# Mutating a nanobody against the Banzi virus Peptidase S7 domain

The target is the Peptidase S7 domain of the Banzi virus genome polyprotein.

Target sequence: SGVLWDVPLAPKVEACEHLEDGVFRIIQKGLFGSSQVGIGVAKDGVFHTMWHVTRGAFLMHSGKQLTPTWGSVRKDLVCYGGTWKLDGAWNGVDEVQLIAVPPGKPATNVQTKPGTFVLPTGDEAGAVLLDFPSGTSGSPIIDRHGNILGLYGNGIVLENGAYASAISQAQPGSVAEVET

Starting nanobody, numbered sequentially: QVQLVESGGGLVQPGGSLRLSCVASGFSSRGSLVVFMGWFRQAPGKEREGLSRIDIKNIGFTSYSDSVKGRFTISRDNAKNTVYLQMNSLKPEDTAVYYCARGYFGGWSSSSYKYWGQGTQVTVSS

Structure prediction before any mutation:
């Protein structure tokens, strides 16, 4: 029912017992307290986040263990509880909104125009030039209709010092993908 | 059991005003860190149109469609679990059933909202 990975210590999801749709913090306990390691988006019973946030670990929620059901190191994405459900795509023209949830701060909506990049495959991809603390990874990027275009957090620092995050997205219903 | 209940609709002359209310009940204080409430309308034979939206969990971010910007104002009273739509300078084109909606991402499409009220009729006519 899922993709097999090496499993590190599981972070906890602060959410209700059932996976109600929404935006949730992913919390990891350490020796000196808890920290937010990322954000997850629950939609249609499936919890979505960035691979680098959980590294495919089991997630604990209200005493229940969530097992990864799909993941891709290459795309830096992982989900729990089913097949990938996020299905938006940036149309190459419109501004988008990042619903940023930084550690210890309330959510904020940041409207921006993505940059356009050409991938080695020849496909165009969008990226947002928005810089938030690392625990913000997994925050959703939406269009004006509320479609989730992808997740924030897989980015690079450009030569001018600016941070650019891809709008990371998979196709709904994606089968397991394993890379070394 | 969660519900949204709209009130305040009715018959009004062009140029008039109405204030709609939407009372939310039964929603848990736990759950998503992000929740939006929005107002939509639907005239007969037309698709449901998003009018305004407001963030109810955070700083109260609001936005408006071009068709109502400047005439309609959304507001919230979280202590009463209520969202309002103040509609001024009403036109016959504003005649529709108005719906309150609640969702997690706050877009303009109805698919962005999971919970809906029953609707309240607004009729702008001489």
């Amino acid at each position: 029912s899922g993709v097999l990975w090496d499993v590190p210590l599981a972070p906890k999801v602060e959410a209700c017992e059932h996976l109600e749709d929404g935006v949730f913090r992913i919390i990891q306990k350490g020796l000196f307290g808890s920290s937010q390691v990322g954000i997850g988006v629950a939609k249609d019973g499936v919890f979505h986040t960035m691979w680098h946030v959980t590294r495919g670990a089991f997630l604990m929620h209200s005493g229940k263990q969530l097992t990864p059901t799909w993941g891709s190191v290459r795309k830096d994405l992982v989900c729990y509880g089913g097949t990938w459900k996020l299905d938006g795509a940036w149309n190459g023209v419109d501004e988008v909104q990042l619903i940023a949830v930084p550690p210890g701060k309330p959510a904020t909506n940041v409207q921006t125009k993505p940059g356009t990049f050409v991938l080695p495959t020849g496909d165009e991809a969008g990226a947002v030039l928005l810089d938030f603390p690392s625990g913000t990874s997994g925050s959703p990027i939406i269009d004006r209709h509320g479609n989730i275009l992808g997740l924030y957090g897989n980015g690079i620092v450009l030569e001018n010092g600016a941070y650019a995050s891809a709008i990371s997205q998979a196709q709904p219903g994606s089968v397991a993908e394993v890379e070394t | 059991q969660v519900q949204l209940v709209e009130s305040g609709g009715g018959l009004v002359q062009p140029g008039g005003s109405l204030r709609l209310s939407c009372v939310a009940s039964g929603f848990s204080s736990r759950g998503s860190l992000v929740v939006f409430m929005g107002w939509f309308r639907q005239a007969p034979g037309k698709e449901r149109e998003g009018l305004s939206r407001i963030d109810i969990k955070n700083i109260g971010f609001t936005s408006y469609s071009d068709s109502v910007k400047g005439r309609f104002t959304i507001s919230r009273d979280n202590a009463k679990n209520t969202v309002y739509l103040q509609m001024n300078s009403l036109k016959p084109e504003d005649t529709a059933v108005y719906y309150c909606a609640r969702g997690y991402f706050g877009g303009w499409s109805s698919s962005s909202y999971k919970y809906w009220g029953q609707g309240t009729q607004v009729t702008v006519s001489s």

Every structure and binding effect described here is computed rather than measured.

## CDR3 and CDR1 at the target's strands and loops

What does F105Y/W108S/K114V do in the binder's CDR3? F105 rests against target G22, V23, V41, I142 and I148. W108 touches target R144 and shares a backbone hydrogen bond with it, while K114 has no stable contact.

Result: The prediction is about level, so the starting design remains the running best. Y105 trades target G22 for I99 and hydrogen-bonds to the backbone of target A42. S108 keeps the backbone pairing and adds a hydrogen bond to target R144's backbone, while V114 grazes target D21. Gains and losses may cancel.

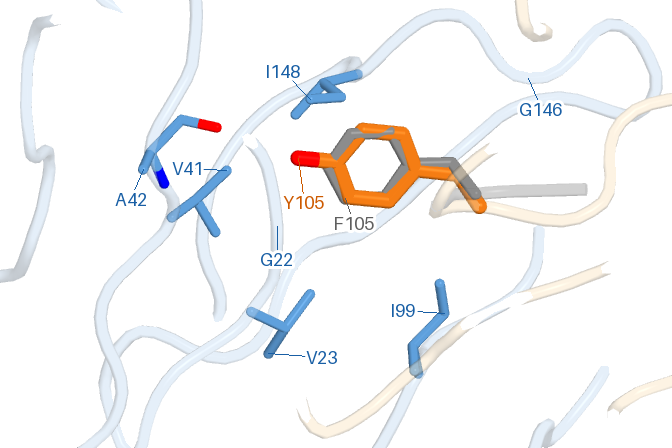
F105Y, with the old side chain gray, the new one orange, and target residues including V23, V41, A42 and I148 blue. Here and below, any dashes link polar atoms that lie close in one sampled model; only those that persist from model to model count as bonds in the text.

What happens with G107Q? This CDR3 glycine only brushes target R144, H145 and G146.

Result: The variant probably comes out behind and is dropped. Q107 lies more fully against those residues, but the binder shifts, separating its Y104 from target E20 and its F105 from target G22. The loop may need glycine's small size or flexibility.

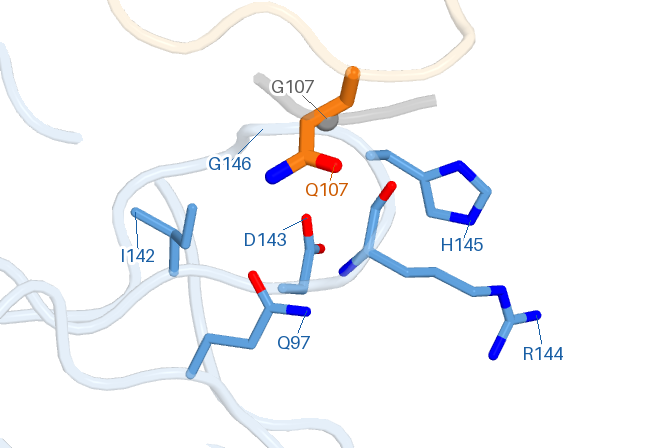
G107Q beside target R144, H145 and G146.

How does L33E fare in CDR1? L33 pairs its backbone with target V23 and touches target V23, F24 and R25.

Result: It comes out ahead in the prediction and becomes the running best. E33 keeps the backbone bond and the contacts with target V23 and R25, gives up F24, and forms a salt bridge with R25. Placing a negative carboxylate beside that positive arginine likely explains the gain.

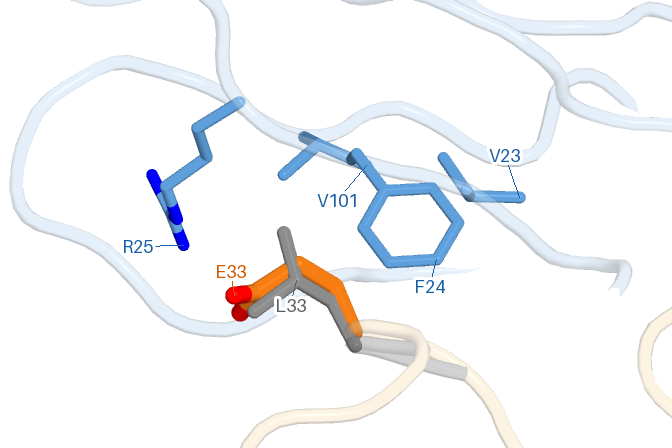
L33E beside target V23, F24 and R25.

## Around target H145, V41 and E20

What follows from R30S/S109R? The binder's R30, in CDR1, skims target F24, and its S109, in CDR3, sits against target H145.

Result: The prediction hardly changes, and neither mutation is kept. S30 lightly touches target S1, G2 and E20. Binder R109, S111 and S112 hydrogen-bond to target H145, but R109 brings its positive charge near target R144. Binder Y104 also loses target E20, and N58 its bond to target A107, plausibly offsetting the gains.

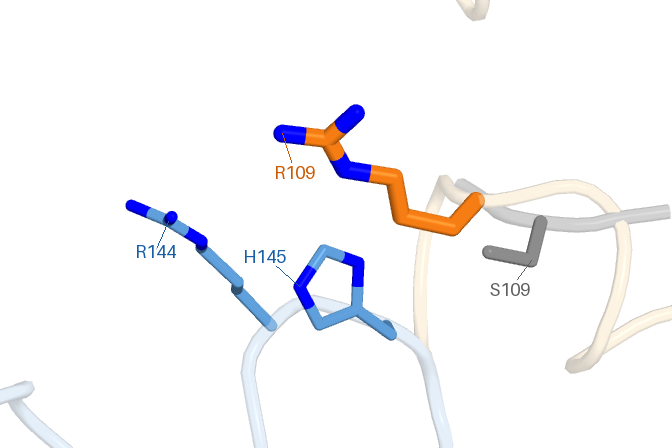
S109R with target R144 and H145.

What does F105Y do alone? In the running best, F105 nestles among target G22, V23, V41 and I148.

Result: This variant comes out behind, so F105 stays. Tyrosine again reaches target I99 and bonds to the backbone of target A42, while binder Y104 loses target E20. Fitting a hydroxyl into this hydrophobic patch may disturb its neighbor, a cost that the accompanying mutations could have masked earlier.

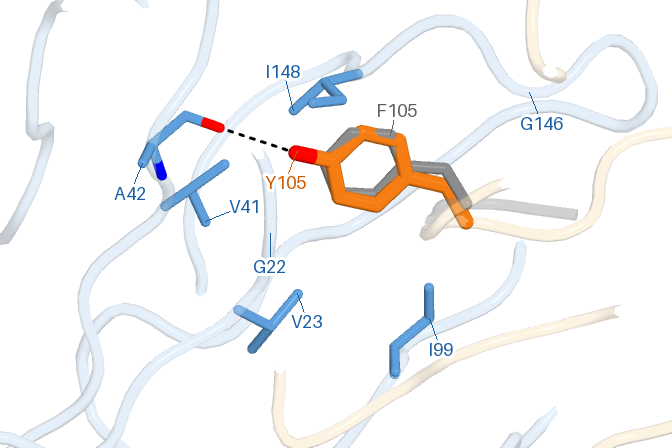
F105Y among target V23, V41, A42, I99 and I148.

How does E33L/W108L/S109R compare? Binder E33 holds the salt bridge to target R25, W108 pairs with the backbone of target R144, and S109 touches target H145.

Result: The prediction puts it behind the running best. L33 and L108 preserve the backbone bonds, and R109 hydrogen-bonds to target H145. The salt bridge disappears, as does binder Y104's contact with target E20. Losing the charge pair is a likely contributor, although the mutations' shares cannot be separated here.

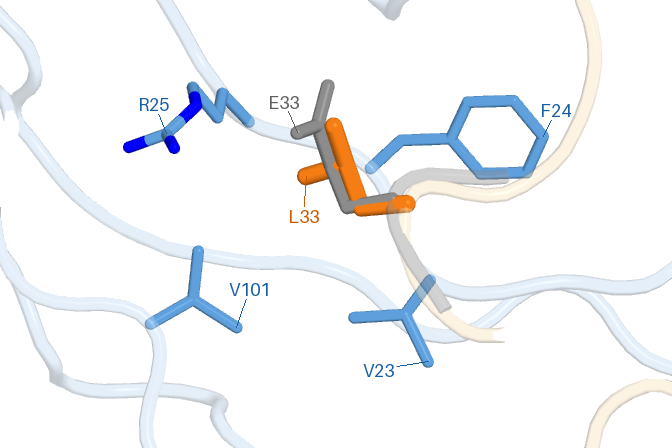
E33L near target V23, F24 and R25.

What about S109R by itself, replacing the serine that lies against target H145?

Result: It comes out behind, and serine is retained. R109 still touches target H145, without a hydrogen bond. Contacts appear elsewhere, including a bond from binder Y115 to target E20, so the contacts do not explain the setback.

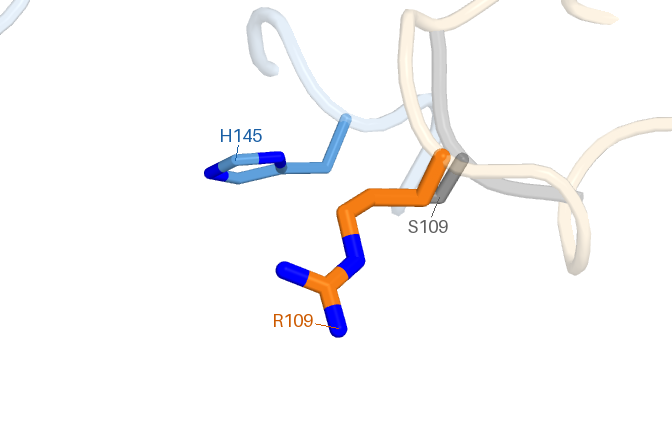
S109R next to target H145.

Where does Y115R land? This CDR3 tyrosine makes only glancing contact with target E20.

Result: It lands behind in the prediction and is discarded. Despite their opposite charges, R115 forms no salt bridge with target E20, nor any other lasting contact. Binder V34 loosens from target V23, and Y104 from target E20, suggesting that the tyrosine helps position the binding loops.

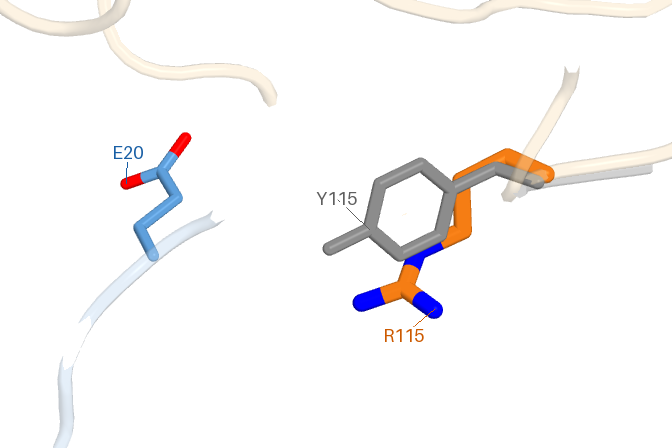
Y115R with target E20.

## CDR2 and the contacts along target E20 to R25

What comes of G60N/S109R? Binder G60, in CDR2, has no consistent target partner, while S109 touches target H145.

Result: The pair comes out roughly even and is not kept. N60 finds no steady partner, and R109 stays against target H145. Since S109R alone falls behind, G60N may be compensating.

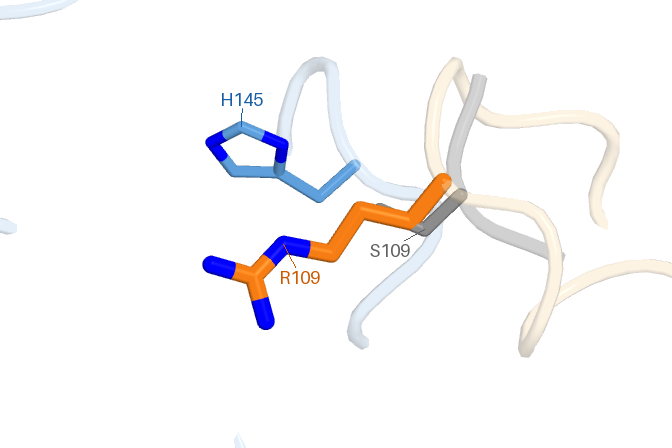
S109R alongside target H145.

How does D55G/I56V/S109R fare? Neither D55 nor I56, both in CDR2, steadily touches the target, and S109 still adjoins target H145.

Result: The variant comes out ahead, and all three mutations enter the running best. R109 hydrogen-bonds to target H145, while G55 and V56 remain out of contact. Binder N58 exchanges its earlier contacts with target A107 for a backbone-to-backbone bond, I59 meets that same alanine, and F36 meets target I99. CDR2 may be settling into a better shape, though no single mutation can be credited.

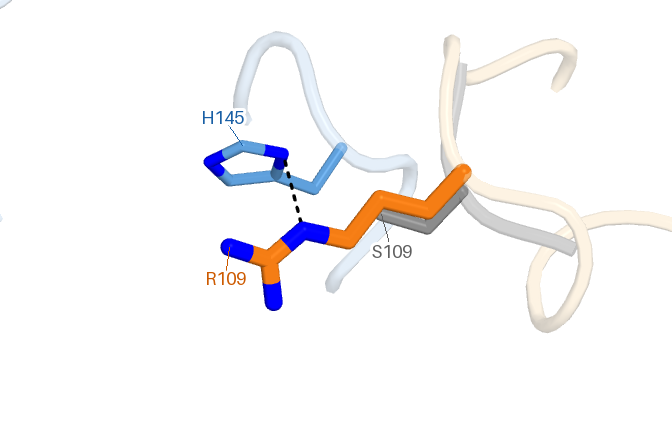
S109R and the neighboring target H145.

What does G55D/Y104L do? Binder G55 has no stable contact, whereas Y104 lies along target E20, D21 and G22 and hydrogen-bonds to E20.

Result: It falls far behind in the prediction and is dropped. L104 touches target G22 and V23 but cannot supply the hydrogen bond, and D55 has no partner. The binder shifts, losing its recent gains at target A107 and I99. Removing the tyrosine, restoring the aspartate, or both could be responsible.

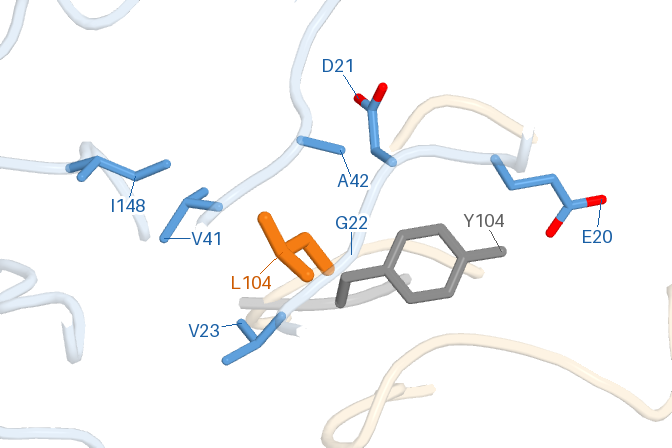
Y104L near target E20, D21, G22 and V23.

And G60N alone, at a CDR2 glycine that still lacks a regular target contact?

Result: This variant comes out ahead and becomes the running best. N60 only grazes target A107, so direct contact explains little. An effect on loop shape is possible and would fit its apparent compensation for S109R.

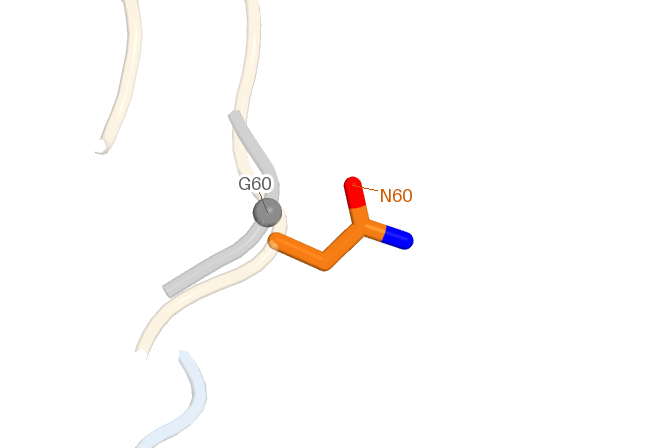
G60N, with no target residue close enough to be drawn.

What happens with S32V/E33L/Y104D? Binder S32 touches target G22 and hydrogen-bonds to the backbone of target V23. E33 forms the salt bridge with target R25, and Y104 bonds to target E20.

Result: The variant comes out far behind, leaving the running best unchanged. Its placement is too uncertain to assign contacts. Plausibly, valine forfeits a hydrogen bond, leucine forfeits the salt bridge, and aspartate is repelled by target E20 and D21.

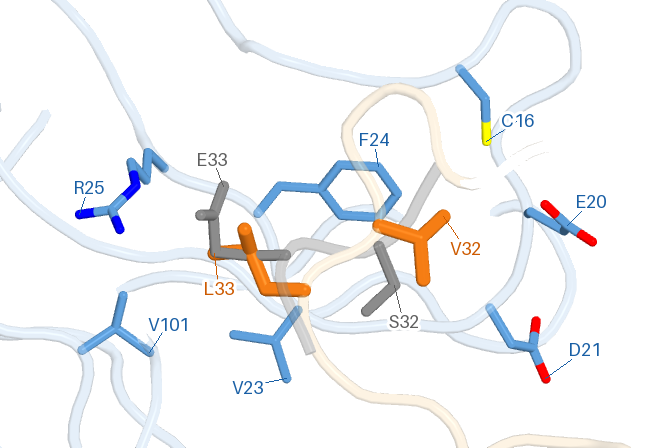
E33L and S32V with target E20, D21, V23, F24 and R25.

## The target's R144 loop and I99 face

How does W108Y/R109S compare? Binder W108 leans on target R144 and pairs with its backbone, while R109 touches and hydrogen-bonds to target H145.

Result: The prediction places it ahead, and both mutations join the running best. Y108 keeps only the backbone bond to target R144, and S109 pairs its backbone with that of target H145. Smaller side chains may let the loops align better, but neither mutation is isolated in this setting.

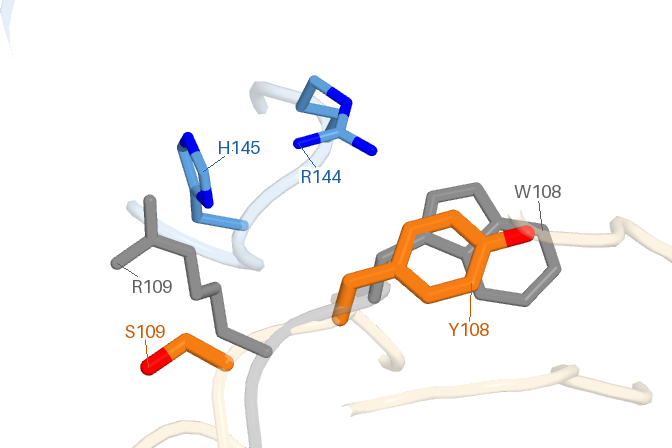
W108Y and R109S beside target R144 and H145.

What follows from V34F/F61Y? Binder V34, in CDR1, fits against target V23 and I99, and F61, in CDR2, touches target N109.

Result: The pair comes out far behind and is set aside. No reliable placement emerges, so there are no new contacts to interpret. Phenylalanine may be too bulky for valine's space, though the added hydroxyl at binder position 61 could also matter.

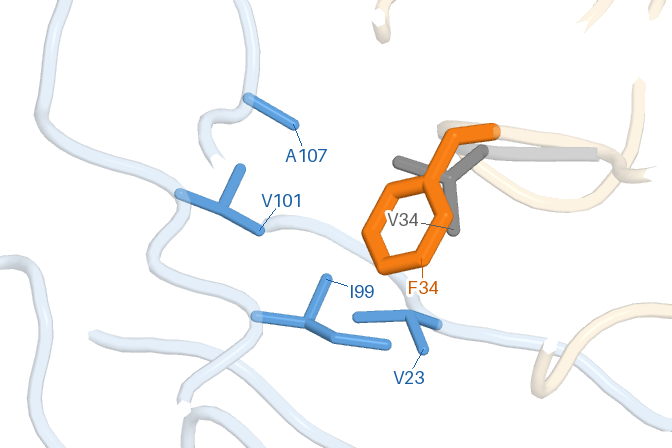
V34F among target V23, I99, V101 and A107.

What does S109N change? The binder's serine rests against target H145 and shares a backbone bond with it.

Result: The variant comes out about level, so serine stays. Asparagine keeps those contacts and adds a hydrogen bond to target H145. Binder K114 gains a salt bridge with target D21 and R53 a bond to target Q97, while binder Y115 loses its bond to target E20. The new polar contacts may merely repay the cost of displacing water.

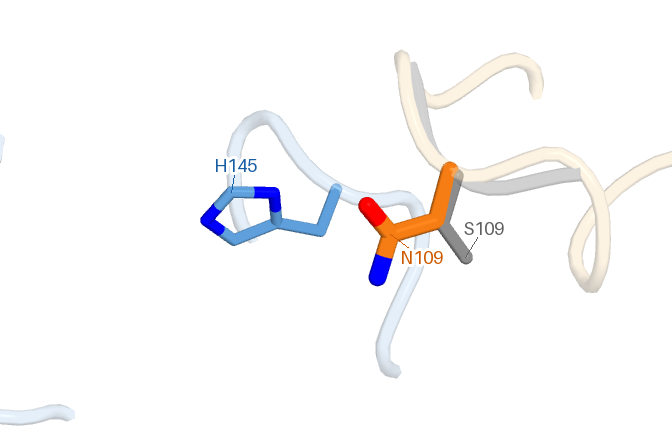
S109N beside target H145.

## The whole interface

The overall best design carries L33E/D55G/I56V/G60N/W108Y. It comes out far ahead of the start in the prediction, with a confidently modelled interface.

Final sequence: QVQLVESGGGLVQPGGSLRLSCVASGFSSRGSEVVFMGWFRQAPGKEREGLSRIGVKNINFTSYSDSVKGRFTISRDNAKNTVYLQMNSLKPEDTAVYYCARGYFGGYSSSSYKYWGQGTQVTVSS

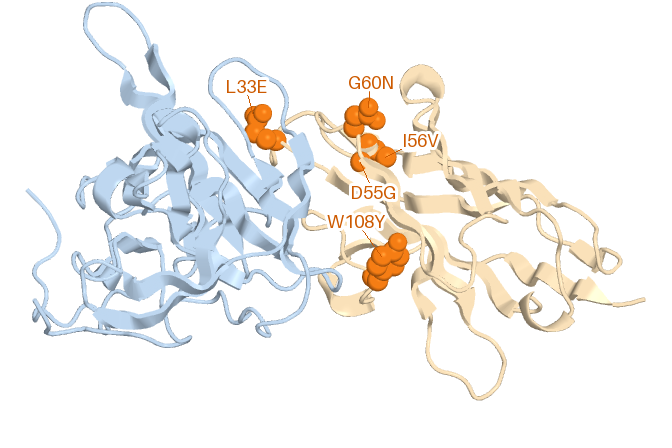
The final complex, with the target pale blue, the binder pale orange, and side chains that differ from the start as orange spheres.

In CDR1, the predictions favor S32 and an acidic E33 bonding to the backbone of target V23, with E33 also pairing with target R25. A compact, hydrophobic V34 fits against target V23 and I99. In CDR2, they favor G55, V56 and N60, which may shape the loop so that binder N58, I59 and F61 meet target P106 to N109.

In CDR3, they favor Y104 offering its hydroxyl to target E20, a nonpolar F105 against target V23, V41 and I148, and retention of Y115. Y108 with a small polar residue at binder position 109 suits backbone pairing with target R144 and H145, whereas variants with arginine at 109 give mixed outcomes.

The predictions disfavor leucine at binder position 33, tyrosine at 105, arginine at 115 and probably glutamine at 107. Replacing S32 or Y104, or enlarging V34, also looks risky, although that evidence comes only from combined mutations.